# Designing a minibinder against ThiS

The surface our binder covers is an exposed patch of β-sheet, with hydrophobic side chains in the middle and loops and short helical turns around the rim. It belongs to ThiS, a bacterial thiamine biosynthesis protein.

Here is the target: MVRVEMTPHLYRFFPALEKLEIEVPAGSVAEVVQAIDNIAPGFCDYVLDERGALRRHVLISVNDTVVIDRKTLSDQVADGGTVYIFQSLTGG

And here is our starting binder, with 64 residues and two helices: MTLKEAKKMYELAKETFNDMAENNFKGLSEKEKKKVIRFLKILLKLMKVLKKRIAEAIKKEAKQ

Predicted complex (target, then binder):
Amino acid sequence: MVRVEMTPHLYRFFPALEKLEIEVPAGSVAEVVQAIDNIAPGFCDYVLDERGALRRHVLISVNDTVVIDRKTLSDQVADGGTVYIFQSLTGG
Amino acid sequence: MTLKEAKKMYELAKETFNDMAENNFKGLSEKEKKKVIRFLKILLKLMKVLKKRIAEAIKKEAKQ
Repeated sequence: MVRVEMTPHLYRFFPALEKLEIEVPAGSVAEVVQAIDNIAPGFCDYVLDERGALRRHVLISVNDTVVIDRKTLSDQVADGGTVYIFQSLTGG
Repeated sequence: MTLKEAKKMYELAKETFNDMAENNFKGLSEKEKKKVIRFLKILLKLMKVLKKRIAEAIKKEAKQ
């Protein structure tokens, strides 16, 4: 299982995520984001554009490593890893 | 990573850090404050790495 943590501002849009210790199946970053959307519908639409790329206001890291391939999100997250999702308030 | 991409990611990390540091402690539980501090530490590490990559990319372009 992979742990997911996100900036508190996202809880205002997705309150179902706020009080959960979020764990999802290991896989690509894209698969991790999809699994969060299964818990809180609309999450993918908020963080991804129509092509499945990260929107400019979103950063993701796998542990301490920033996800650079924002278009495919193909980075793999190993079992026991943590995905951090950051949102800029000034991003459009 | 191109110079343009590195600069964009650095500015996004900086904006996120400033937003979290300035606006996110008010009304938070102790658990939430610990999470914000952890995120701030991660953002600083990401910015340090990105700043180094930007400096390296500038040197490559200047040598052409």

The binder's first helix lies across target Leu59 and Phe86, while its second brings Phe39 and Ile42 against target Tyr84 and Phe86. All the structures and outcomes we discuss are computed, and none has been checked by experiment. We compare each design with the working design, meaning the best so far.

## 1. T16L + L43T

We begin with T16L + L43T, which leaves the modelled interaction about the same. In the first helix, Leu16 reaches beyond target Phe86 to Leu59, Gln87 and Ser88. In the second, the smaller Thr43 almost lets go of target Phe86. A gain and a loss may be cancelling, and we keep the starting sequence.

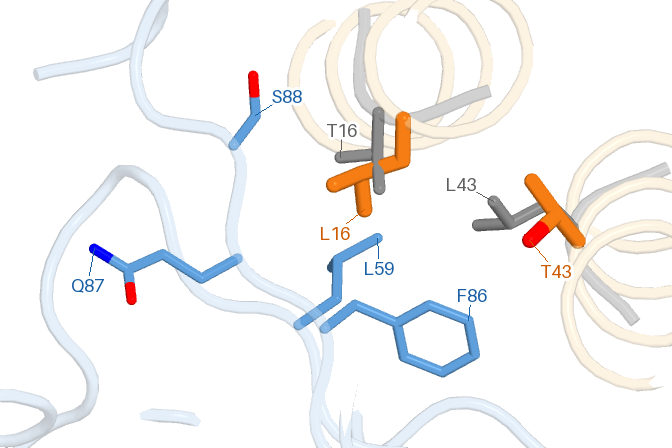
T16L + L43T beside target Leu59, Phe86, Gln87 and Ser88, with old side chains gray, new ones orange and target residues blue. Here and below, any dashes link polar atoms that lie close in one sampled model; the text goes by what most predictions agree on, which may be fewer bonds.

## 2. M9E

M9E is predicted to stabilize the complex. Met9, in the first helix, rests against target Leu59. With glutamate the pose shifts, and the side chain lies along target Val66 and Ile68, hydrogen-bonding to the Val66 backbone. A carboxylate is a good partner for an exposed backbone amide, which may explain the gain. This becomes the working design.

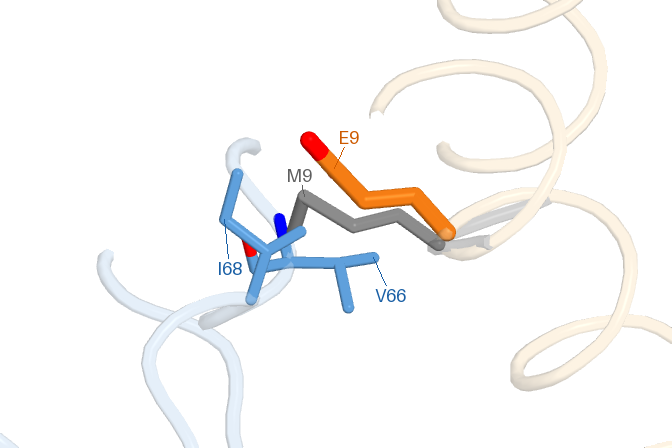
M9E near target Val66 and Ile68, with the old binder laid onto the new pose.

## 3. R38K

With R38K, the modelled interaction gets weaker. Either residue forms a salt bridge from the second helix to target Glu5, so charge alone doesn't explain it. Arginine's broad guanidinium group may hold the carboxylate better, and binder Met20 also loses touch with target Ser88. We keep arginine.

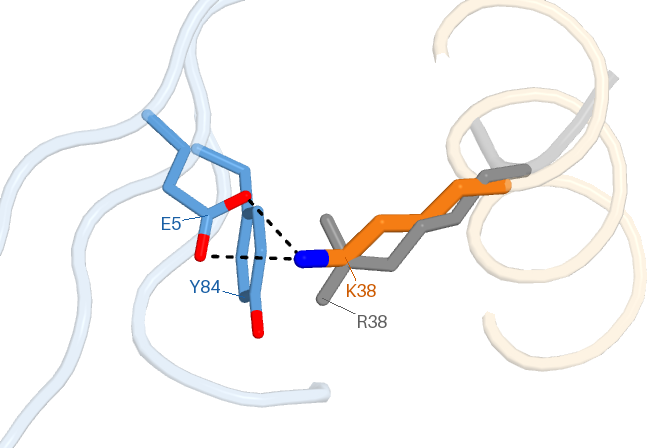
R38K with target Glu5 and Tyr84.

## 4. T16F + K35E

T16F + K35E gives a far better predicted binder. Thr16 only grazes the target in this pose, whereas Phe16 settles against target His57, Val58, Leu59 and Ser88. In the second helix, Glu35 stays against target Pro8 but gives up lysine's hydrogen bond to target Tyr11. The ring plausibly fills an underused hydrophobic space, though we can't separate the two edits. Both go forward.

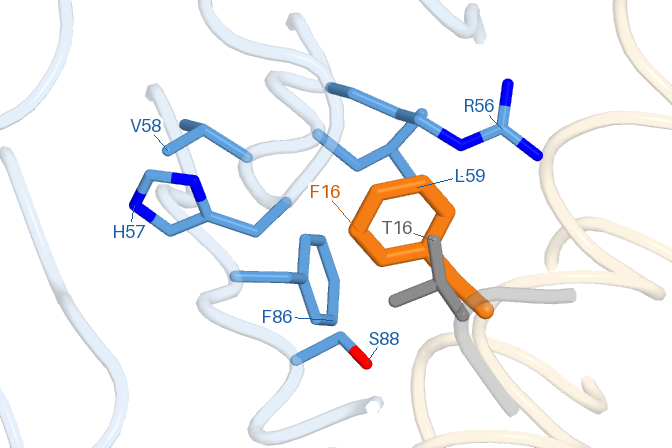
T16F among target His57, Val58, Leu59 and Ser88.

## 5. F16Y + N23F

F16Y + N23F is predicted to destabilize the complex greatly. Tyr16 keeps the ring contacts and adds hydrogen bonds to the backbone of target Arg56 and Val58. Further along that helix, Phe23 retains target Leu89 but loses Thr90, and binder Met20 leaves target Phe86 and Ser88. The new bonds may not repay the cost of stripping water from a hydroxyl and unsettling the neighbors. We take neither edit.

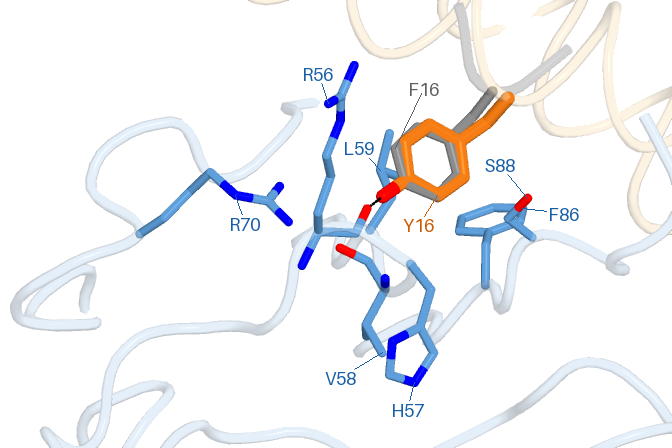
F16Y beside target Arg56, His57, Val58 and Leu59.

## 6. E9L + K26N

Next, E9L + K26N makes a poorer predicted binder. Leu9 still touches target Ile68, but its hydrocarbon side chain cannot bond to the target's Val66 backbone. Position 26, in the binder's loop, has no lasting contact either way. The lost bond is the likelier cause, and we drop the pair.

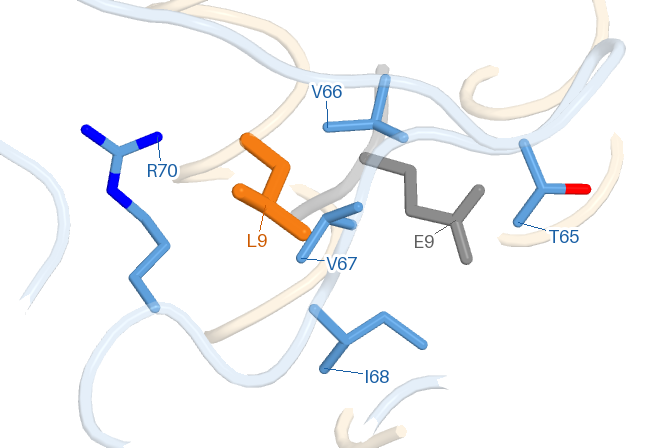
E9L by target Thr65, Val66 and Ile68.

## 7. A13P + V49L

After A13P + V49L, the modelled interaction is weaker. Both residues actually make fuller contact than before, Pro13 with target Val66 and Leu49 with target Asp64. But proline lacks the amide hydrogen a helix needs, so it may distort the first helix. That would fit binder Glu9 losing its backbone bond to the target. The working design stands.

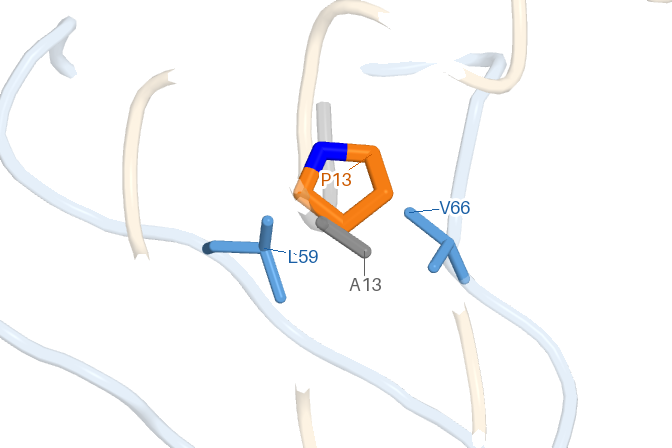
A13P opposite target Leu59 and Val66.

## 8. R38K + M47Q + V49A

R38K + M47Q + V49A, all in the second helix, is predicted to destabilize the complex. Lys38 preserves the salt bridge to target Glu5, position 47 stays clear of the target, and Ala49 loses valine's faint touch on target Asp64. We have seen R38K cost something alone, so it may contribute here. None is kept.

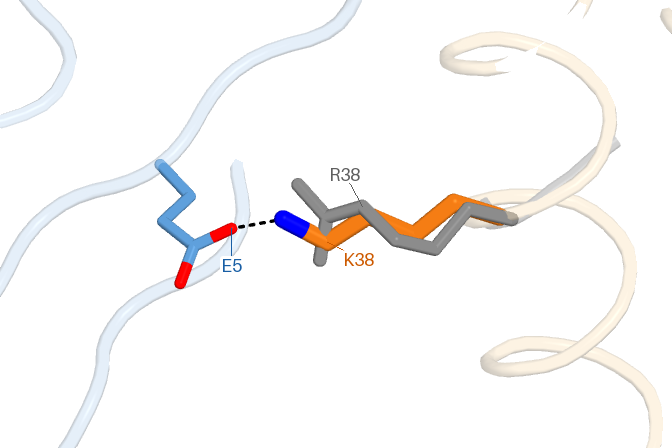
R38K facing target Glu5.

## 9. V36T + V49A + K52E

V36T + V49A + K52E is a poorer predicted binder too. Val36 sits against target Pro8, while the more polar threonine only brushes that ring. Ala49 falls short of target Asp64, and binder Arg53 loses its hydrogen bond to that residue's backbone. Position 52 has no persistent partner before or after. The second helix seems to loosen at both ends, and we move on without these edits.

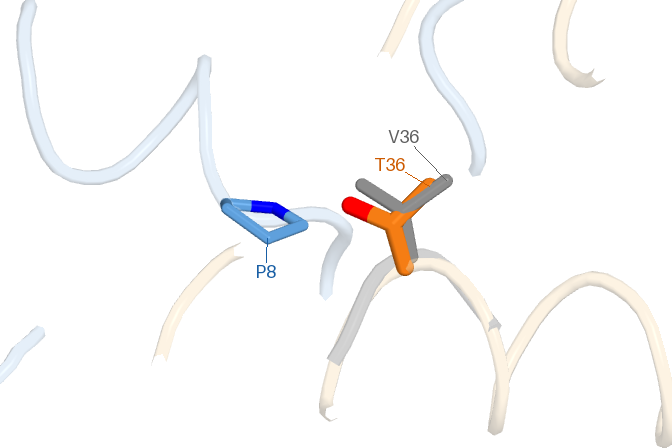
V36T next to target Pro8.

## 10. N24D + E32K

With N24D + E32K, the modelled interaction gets much weaker. Asn24, at the end of the first helix, hydrogen-bonds to the backbone of target Gln87 and Leu89. Aspartate, which lacks the side-chain donor, stays nearby without those bonds. Early in the second helix, Lys32 trades glutamate's contacts with target Pro8 and Arg12 for a salt bridge to target Glu18. Either change could be costly, and we keep neither.

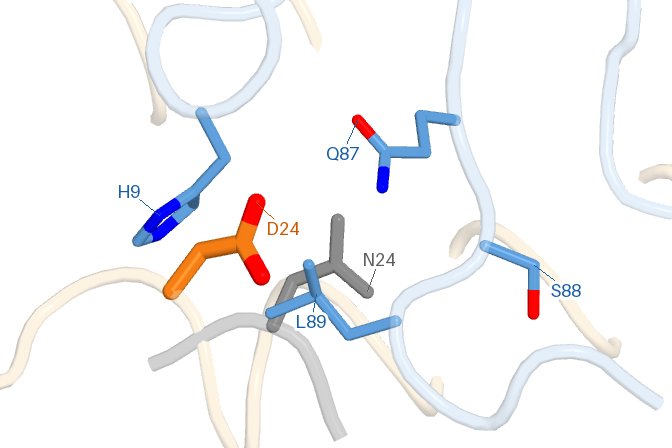
N24D with target His9, Gln87, Ser88 and Leu89.

## 11. V49A

V49A alone gives a far poorer predicted binder. The light contact with target Asp64 disappears, along with binder Arg53's bond to the Asp64 backbone. Valine may help seat this end of the helix. Still, the contacts don't explain why the penalty is larger than in designs 8 and 9, which include the same edit. Valine stays.

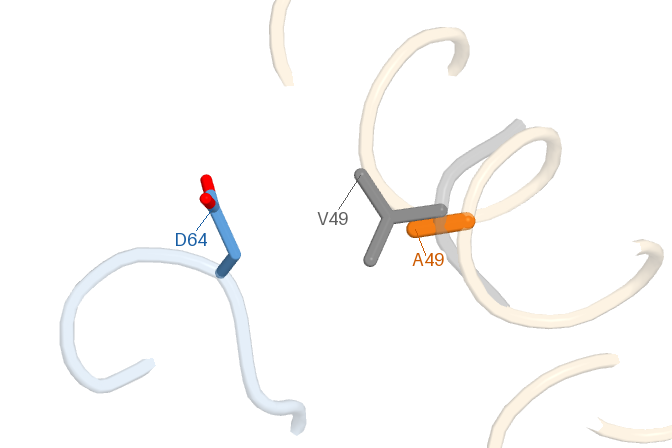
V49A across from target Asp64.

## 12. E5L + E32D + L50F

E5L + E32D + L50F leaves predicted binding essentially unchanged. Binder position 5 touches target Ile68 with either side chain. The shorter Asp32 keeps target Pro8 but loses the salt bridge to target Arg12. Phe50 spreads over target Asp64, Thr65 and Val66, where leucine only skims the valine. These effects may offset one another, and the working design remains.

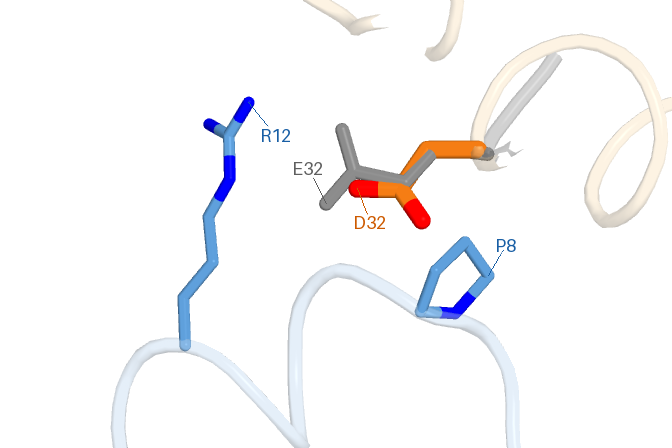
E32D near target Pro8 and Arg12.

## 13. F16W + M20Q + L28T

F16W + M20Q + L28T is predicted to destabilize the complex severely. Trp16 leaves target His57 and Val58 for Phe86 and Gln87, perhaps because it is too large for phenylalanine's place. The polar Gln20 abandons target Phe86 and Ser88 for Leu89, while binder loop position 28 remains marginal. Binder Asn24 also loses its bonds to the target backbone. We discard the set.

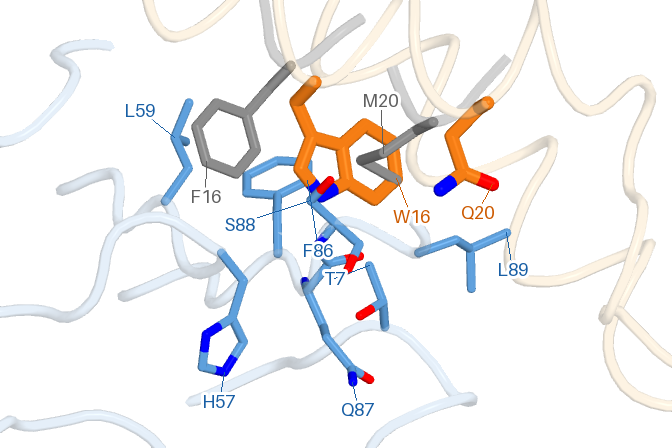
F16W + M20Q among target His57, Leu59, Phe86, Gln87 and Leu89.

## 14. K7I + L50S + A57Q

With K7I + L50S + A57Q, the modelled interaction gets stronger. None of the new residues holds a contact with the target, and of the old ones only Leu50 grazes target Val66. Elsewhere, binder Lys45 gains a salt bridge to target Asp64, and binder Glu9 and Leu46 reach target Thr65 and Ser61, respectively. The helices may settle differently, but the contacts offer no direct explanation. All three edits enter the working design.

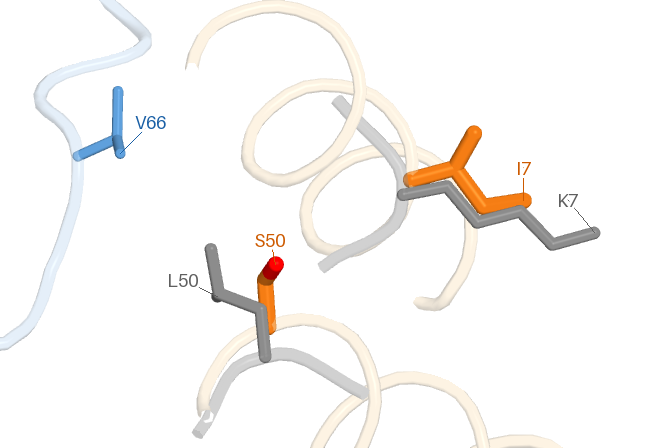
L50S + K7I, shown with target Val66.

## 15. E32Y

E32Y yields a poorer predicted binder. Tyrosine keeps target Pro8, reaches target Tyr11 and hydrogen-bonds to target Glu18, but the salt bridge to target Arg12 is gone. Broader contact apparently fails to make up for that charge pair, or for changes such as binder Met20 leaving target Phe86. We keep glutamate.

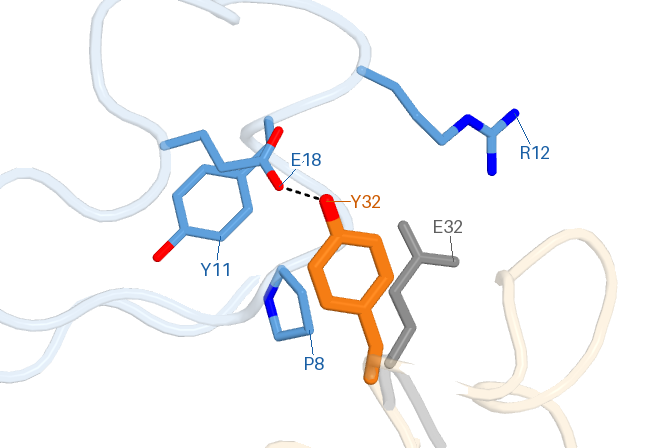
E32Y beside target Pro8, Tyr11, Arg12 and Glu18.

## 16. E9K + F16Y + N24Q

E9K + F16Y + N24Q weakens the modelled interaction. Lys9 bonds to target Thr65 in place of the Val66 backbone. Tyr16 again bonds to the backbone of target Arg56 and Val58, and the longer Gln24 keeps the bond to target Gln87 but loses the one to Leu89. The original polar groups may simply fit the target backbone better. Nothing carries forward.

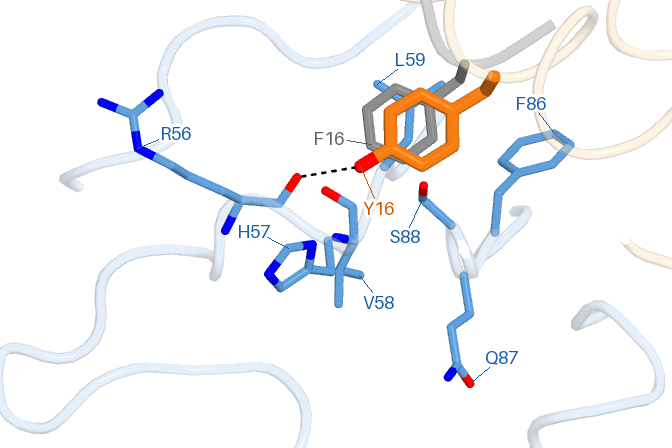
F16Y with target Arg56, Val58, Phe86 and Gln87.

## 17. N24L + E35Y + V49K

N24L + E35Y + V49K makes a much poorer predicted binder. Tyr35 adds contact with target Tyr11, and Lys49 forms a salt bridge to target Asp64. Leu24, however, disengages, giving up the backbone bonds to target Gln87 and Leu89. That loss is a plausible cause, although it isn't isolated here. We leave all three behind.

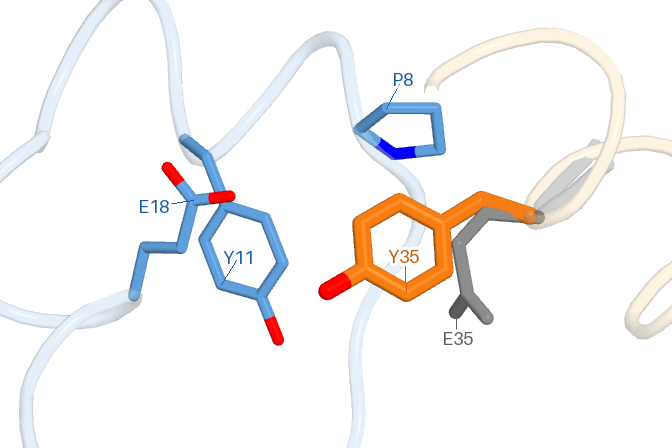
E35Y near target Pro8, Tyr11 and Glu18.

## 18. M20R

M20R is predicted to destabilize the complex sharply. Met20 lies against target Phe86 and Ser88. Arginine turns toward target Thr7 and Leu89 and bonds to the Gln87 backbone, while binder Asn24 loses its own bonds there. A charged group seems to suit this spot poorly, and it may also compete with the asparagine. Methionine stays.

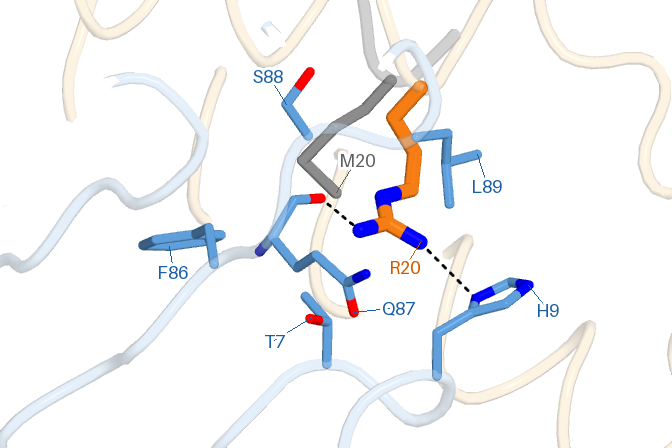
M20R among target Thr7, Phe86, Gln87 and Leu89.

## What ThiS wants from a binder

The best overall is design 14, a far better predicted binder than our starting point, with a confidently modelled interface. It carries K7I + M9E + T16F + K35E + L50S + A57Q.

Its sequence is: MTLKEAIKEYELAKEFFNDMAENNFKGLSEKEKKEVIRFLKILLKLMKVSKKRIAEQIKKEAKQ

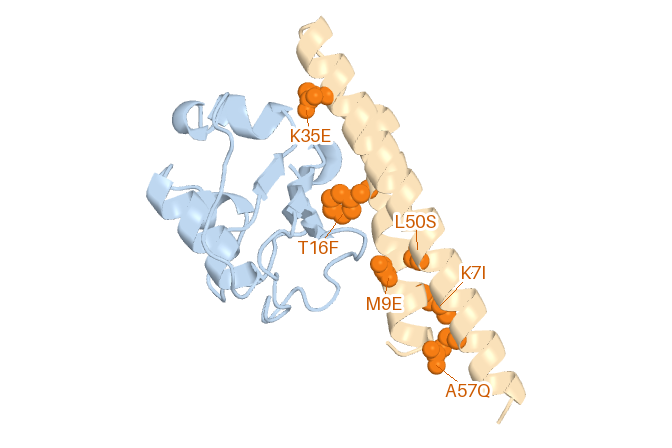
The whole final complex, with the target pale blue, the binder pale orange and side chains that differ from the start as orange spheres.

The predictions favor a hydrophobic center. That means binder Phe16 against target His57 through Leu59, Leu12 against target Leu59 and Val66, and a flexible, nonpolar Met20 against target Phe86. Binder Phe39, Ile42, Leu43 and Leu46 also surround Phe86, though of these only Leu43 is ever varied.

Around the rim, they favor polar groups matched to the target backbone: Glu9 for target Val66, and Asn24 for target Gln87 and Leu89. They also favor binder Arg38 opposite target Glu5, Glu32 opposite target Arg12, and Val49 beside target Asp64.

Single edits argue against arginine at binder position 20, tyrosine at 32, lysine at 38 and alanine at 49. Combined edits warn, less directly, against tyrosine or tryptophan at 16, proline within the first helix, and replacing Asn24. Above all, the predictions favor preserving these established contacts, since a new hydrogen bond or salt bridge often comes with a weaker modelled interaction when it displaces one of them.